Scientist: The target is a DUF4406 domain-containing protein from Campylobacter.

Target sequence: MKKTMRLVYVASPYASISVAKDENQRRFYAKKIAVSACKKVVEAGYEPISPVLAFSDVFDEKTDREKVMKACLELLSNCSYIYFANSVYSKNSAGMKMEKRYARELGITELEFEQKKDEKWNE

Starting minibinder: GSRRKNYVVFVADKKGNELGEVKLKNVPADKLLAKAREAAKRVVREKGLDYDDIDVFVAEVDEDGDILAFVLDKFAEILAGA

Co-folded model of the target and the binder:
Amino acid sequence: MKKTMRLVYVASPYASISVAKDENQRRFYAKKIAVSACKKVVEAGYEPISPVLAFSDVFDEKTDREKVMKACLELLSNCSYIYFANSVYSKNSAGMKMEKRYARELGITELEFEQKKDEKWNE
Amino acid sequence: GSRRKNYVVFVADKKGNELGEVKLKNVPADKLLAKAREAAKRVVREKGLDYDDIDVFVAEVDEDGDILAFVLDKFAEILAGA
Repeated sequence: MKKTMRLVYVASPYASISVAKDENQRRFYAKKIAVSACKKVVEAGYEPISPVLAFSDVFDEKTDREKVMKACLELLSNCSYIYFANSVYSKNSAGMKMEKRYARELGITELEFEQKKDEKWNE
Repeated sequence: GSRRKNYVVFVADKKGNELGEVKLKNVPADKLLAKAREAAKRVVREKGLDYDDIDVFVAEVDEDGDILAFVLDKFAEILAGA
């Protein structure tokens, strides 16, 4: 029963973060976007798994790119849902476009959350 | 500048590890630099940091707190010069 945990694949940008000046900064930005998106998934009552958080400190992007993509698609195939992080860098992310296509082929449901008024930032 | 937005100020070490973050709510664009500097100084003081050992980043966030974009990364030079 590999989908009983309400597991949500959190798709978020990495390579498309063009504002990053080096790989350390790119990894920092990517992780912050991923954490923010994962928190939203948790607040909605689901269990997030982020390939950025899982793999960015484990694989070398220069030498492991194909391995990382294969690992991401394997992870996605075992999730019940996919969620796409809301950022300006998401629109031009080739990886996220591929994840969207693959999720559709596998029948994995895309989660979309209605904006929660004022509960996070109303002080 | 009259449009107000929400931001998060991140303070990190030179390796990118987070040392602190401060939420800024309803900040007009022309006040962002001053507010972000204030926020970064607070983190530095509270955590006993050395300005030469940190970087400062500013992200715009939406109403749910999702990071929309990173908008300012110039503050590292200002903090290093303090």

Colleague: All structures and binding outcomes here are computed predictions, not measurements.

Scientist: With Phe70→Ile in the binder, is binding tightened or loosened?

Colleague: Seemingly neither, in the prediction, so Phe70 stays. On strand 4, isoleucine trades the target's Ile33 for Val19 and Tyr89, keeping the Tyr29 contact and the backbone hydrogen bond to Tyr89.

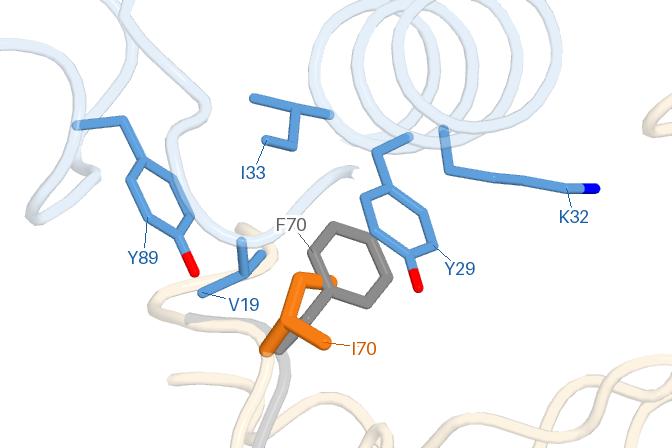
Phe70→Ile, with the old side chain gray, the new one orange, and target residues including Val19, Tyr29, Ile33 and Tyr89 blue. In every panel, a dashed line is a polar contact in that particular model; only those that persist from model to model count as bonds in the text.

Scientist: What does Phe10→Tyr do to the strength of the complex?

Colleague: Nothing notable is predicted. Either ring on strand 1 rests against the target's Phe28 and Lys32.

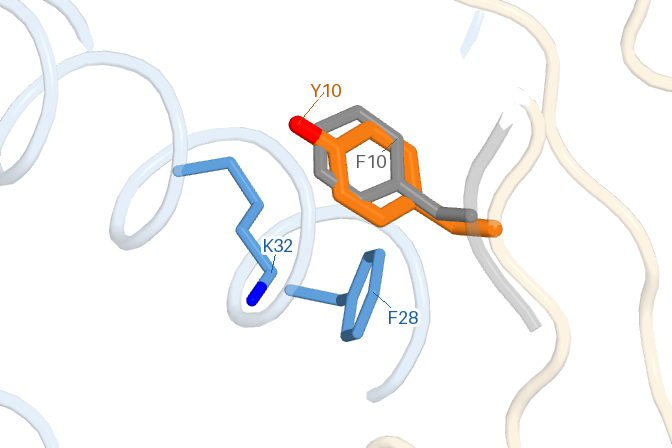
Phe10→Tyr beside target Phe28 and Lys32.

Scientist: How would you characterise Phe10→Leu?

Colleague: Neutral: modelled binding is unaltered. Leucine reaches the same two target residues, suggesting that an aromatic ring is optional.

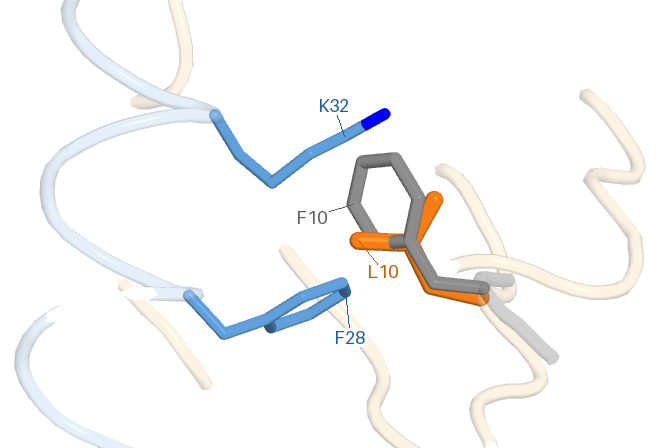
Phe10→Leu beside target Phe28 and Lys32.

Scientist: Does Asp66→Glu improve or worsen binding?

Colleague: It greatly improves predicted binding, and this mutant becomes the working design. The loop aspartate hydrogen-bonds to target Ser36 and forms a salt bridge with Lys40. Glutamate keeps the bridge, nestles against Ser36, Ala37 and Ala85, and hydrogen-bonds to Tyr83 and the Asn86 backbone. One extra methylene probably provides that reach, outweighing the hydrogen bonds lost by binder Asp62 and Gly65.

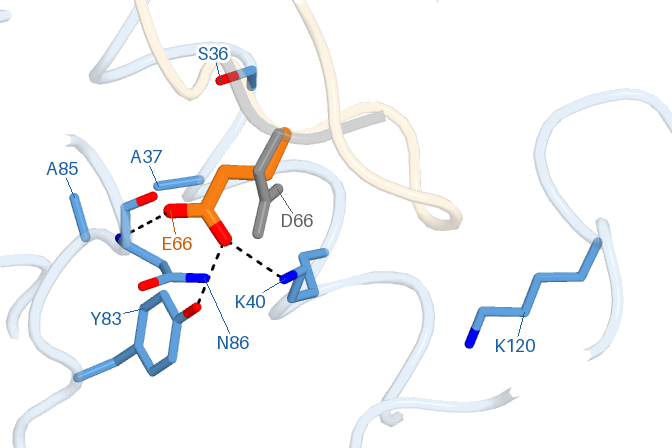
Asp66→Glu among target Ser36, Lys40, Tyr83 and Asn86.

Scientist: If the binder carried Glu66→Ala, would binding get stronger?

Colleague: No, it is expected to weaken sharply. Alanine still touches target Lys40, but has no carboxylate for the salt bridge or hydrogen bonds.

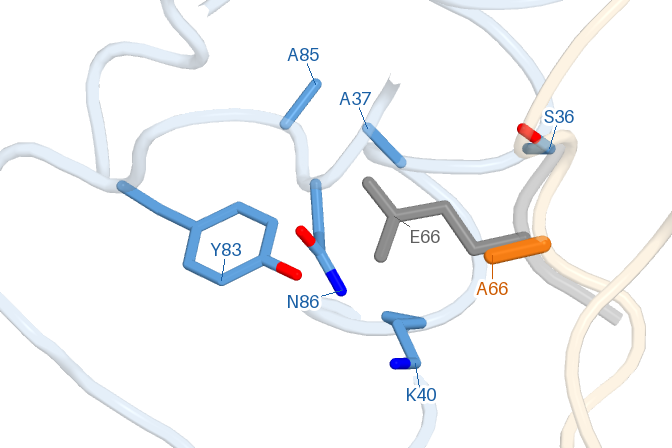
Glu66→Ala with target Lys40, Tyr83 and Asn86.

Scientist: Would you keep or drop a mutant with Glu63→His and Glu66→Trp?

Colleague: Drop it; predicted binding suffers badly. Loop residue Glu63 only grazes the target, whereas Glu66 is closely surrounded. Tryptophan may fit poorly, but the mutant cannot be placed reliably on the target, and neither mutation can be blamed alone.

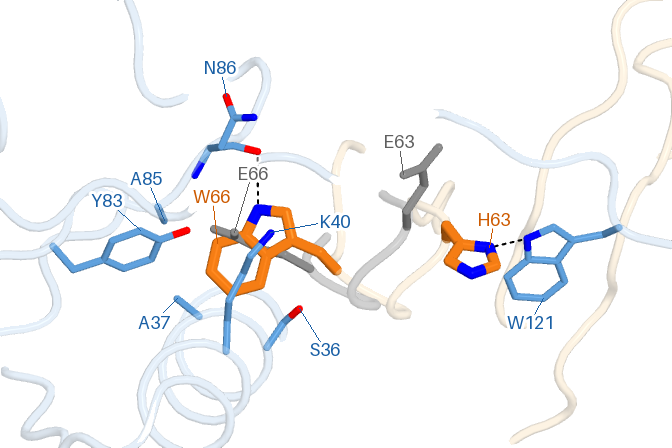
Glu63→His and Glu66→Trp with target Lys40, Tyr83, Asn86 and Trp121.

Scientist: Do Phe57→Ser and Asp73→Asn together tighten or loosen binding?

Colleague: They tighten it, by the look of the prediction, and both join the working design. On strand 3, Phe57 lies against target Gln25, Phe28 and Tyr29; serine keeps only Tyr29, but hydrogen-bonds to it. In the loop, Asp73 hardly engages, while asparagine hydrogen-bonds to target Gln25 and the Val19 backbone. Some contacts with target Trp121 disappear. This mutant alone cannot apportion the credit.

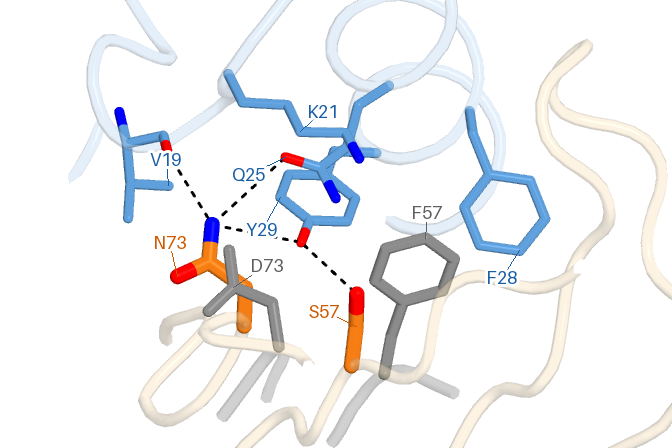
Phe57→Ser and Asp73→Asn with target Val19, Gln25, Phe28 and Tyr29.

Scientist: What do Phe10→Gly and Ile67→Asn do to the complex?

Colleague: They weaken it severely in the model. Glycine gives up target Phe28 and Lys32. Asparagine in the loop retains target Ile33 and a backbone hydrogen bond to Ser36, but loses packing against Lys32 and Ser36. Binder Ser57 and Asn73 also lose hydrogen bonds. Stripping nonpolar cover from this target helix is a likely cause, though the mutations' shares are unknown.

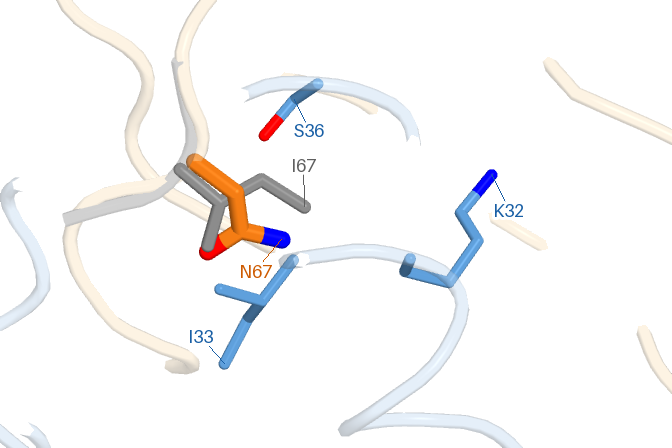
Ile67→Asn beside target Lys32, Ile33 and Ser36.

Scientist: Characterise the effect of Phe75→Thr.

Colleague: Favourable: computed binding improves, so Thr75 enters the working design. Neither residue, on helix 2, touches the target consistently. Elsewhere, binder Asp64 gains a salt bridge to target Lys40, while binder Glu18 loses packing against target Lys32, and Asn73 its bond to target Gln25. These contacts don't clearly explain the gain.

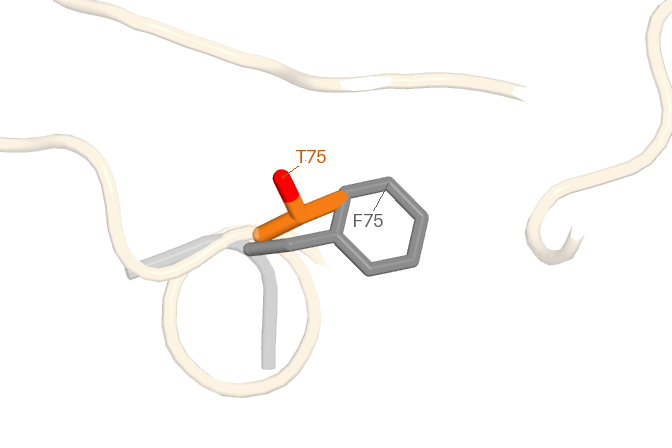
Phe75→Thr, with no target residue near enough to draw.

Scientist: Can you tell me whether Ser57→Thr improves or worsens binding?

Colleague: Neither; the prediction looks neutral, so Ser57 stays. Both carry a hydroxyl and hydrogen-bond to target Tyr29. Extra packing by binder Phe70 brings no evident benefit.

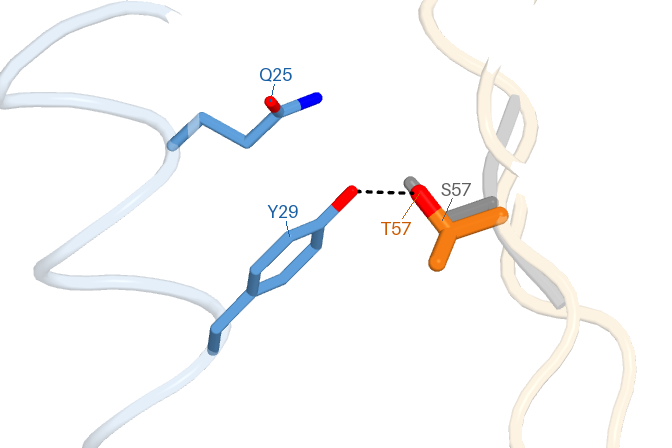
Ser57→Thr beside target Gln25 and Tyr29.

Scientist: Would Glu63→Gln make binding stronger?

Colleague: No, it is expected to stay about the same. Glu63 now forms a salt bridge with target Lys116, whereas glutamine leans on Gln115, so that bridge seems dispensable.

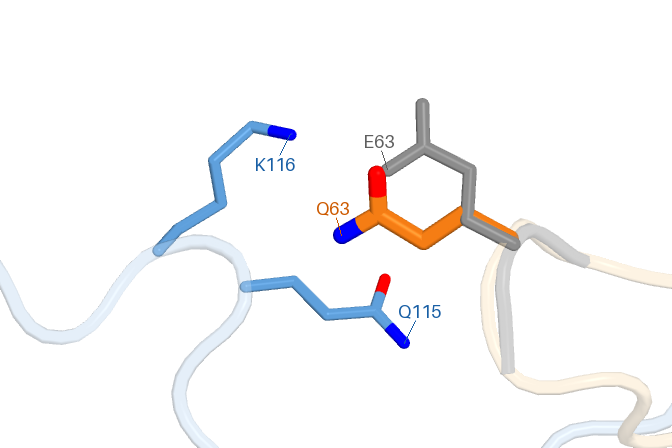
Glu63→Gln beside target Gln115 and Lys116.

Scientist: Would you keep the Asn73→Asp mutant?

Colleague: Drop it; modelled binding suffers. The hydrogen bond to the target's Val19 backbone disappears, plausibly because aspartate lacks the amide's donor group. This suggests that Asn73 contributes in its own right.

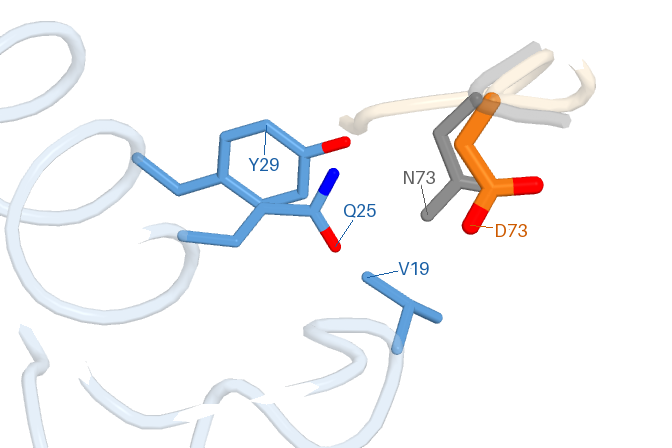
Asn73→Asp near target Val19, Gln25 and Tyr29.

Scientist: With Glu63→Asp, is binding tighter or looser?

Colleague: Seemingly neither, as computed. The shorter acid loses the bridge to target Lys116 and only skims the surface, while binder Asn6, Val8 and Lys23 regain target Trp121. Glu63 stays.

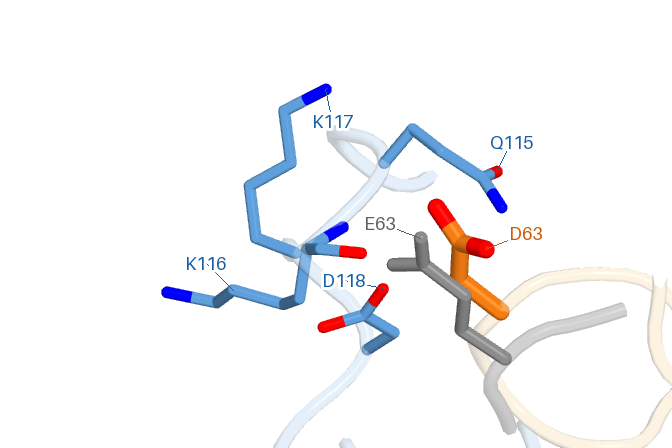
Glu63→Asp near target Gln115 and Lys116.

Scientist: What does Glu66→Arg do to the strength of the complex?

Colleague: It is predicted to weaken it. Arginine still hydrogen-bonds to target Tyr83, but loses the Asn86 backbone bond and the Lys40 salt bridge. Binder Asp62 loses its bridge too. A positive charge probably sits poorly beside that lysine.

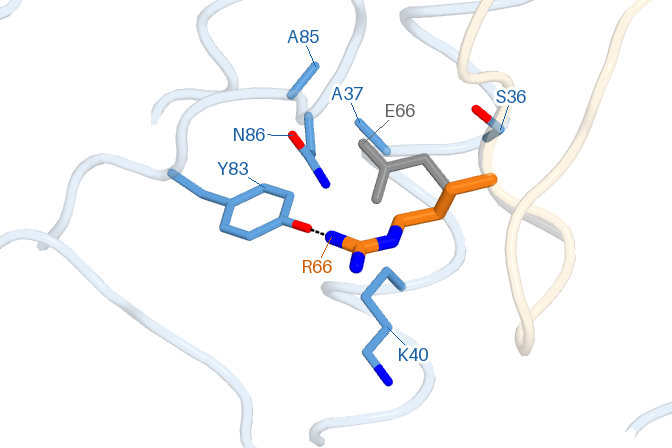
Glu66→Arg among target Lys40, Tyr83 and Asn86.

Scientist: How would you describe the effect of Ser57→Leu?

Colleague: Unfavourable: predicted binding suffers. Leucine touches target Phe28 and Tyr29 but forfeits the hydrogen bond, and binder Glu21 loses its salt bridge to target Lys32. Since threonine is tolerated, this position appears to prefer a small side chain with a hydroxyl.

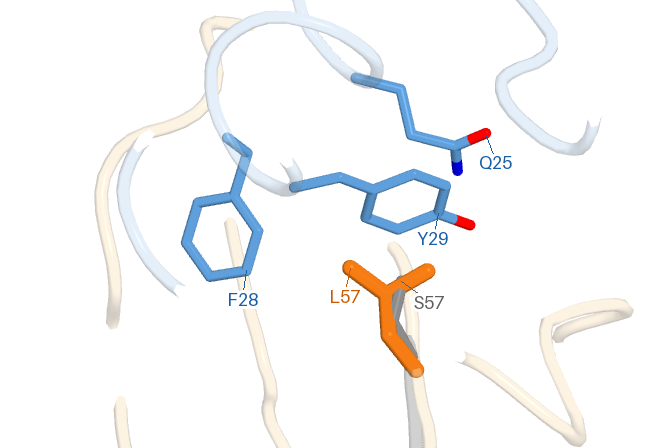
Ser57→Leu beside target Gln25, Phe28 and Tyr29.

Scientist: On the current working design, does Phe10→Tyr help or hurt?

Colleague: Neither; it again looks neutral in the model. Contacts with target Phe28 and Lys32 persist, and the added hydroxyl gains no target partner.

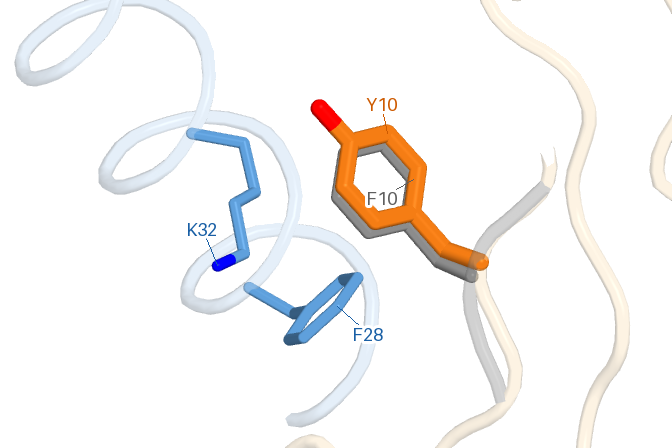
Phe10→Tyr with target Phe28 and Lys32.

Scientist: If the binder carried Phe70→Ile and Asn73→Asp, would it bind more strongly?

Colleague: No, predicted binding stays about level, so neither is carried forward. Aspartate again loses the bond to target Val19, while isoleucine exchanges target Ile33 for Val19 and Tyr89. Since Asn73→Asp alone is unfavourable, isoleucine's new packing may compensate.

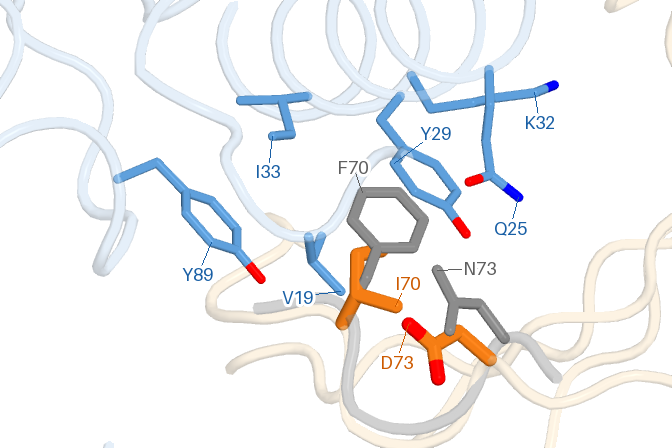
Phe70→Ile and Asn73→Asp with target Val19, Tyr29, Ile33 and Tyr89.

Scientist: Which design comes out best overall?

Colleague: The one carrying Phe57→Ser, Asp66→Glu, Asp73→Asn and Phe75→Thr. It is predicted to bind far better than the start, with a confidently modelled interface.

Its sequence: GSRRKNYVVFVADKKGNELGEVKLKNVPADKLLAKAREAAKRVVREKGLDYDDIDVSVAEVDEDGEILAFVLNKTAEILAGA

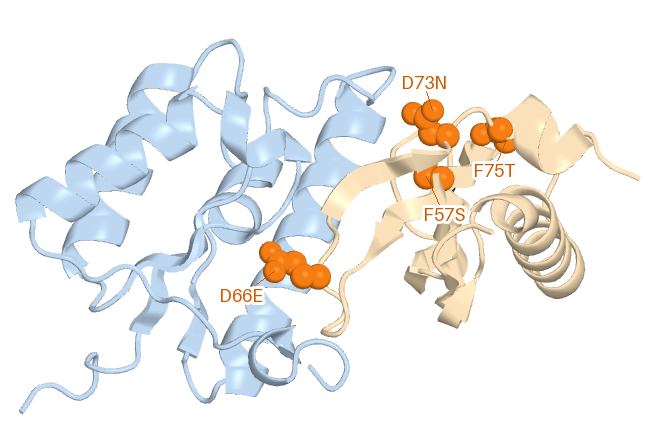
The final complex, with the target pale blue, the binder pale orange, and side chains that differ from the start as orange spheres.

Scientist: So what does this target want from a binder?

Colleague: Above all, the predictions favour glutamate at binder position 66, reaching target Lys40, Tyr83 and the Asn86 backbone. They also favour serine or threonine at 57 to hydrogen-bond with target Tyr29, and asparagine at 73 for the target's Val19 backbone. Threonine is preferred to phenylalanine at 75, for unclear reasons.

Hydrophobic side chains cover the target helix from Phe28 to Ile33: phenylalanine, tyrosine or leucine at binder position 10, isoleucine at 67, and phenylalanine or isoleucine at 70. The backbone of binder strand 4 hydrogen-bonds to target Val88 and Tyr89, and binder position 63 accepts either acid or glutamine.

The predictions argue against a short or positive side chain at 66, leucine at 57, and aspartate at 73 while Phe70 remains. They also disfavour Gly10 with Asn67, and His63 with Trp66, each seen only as a pair.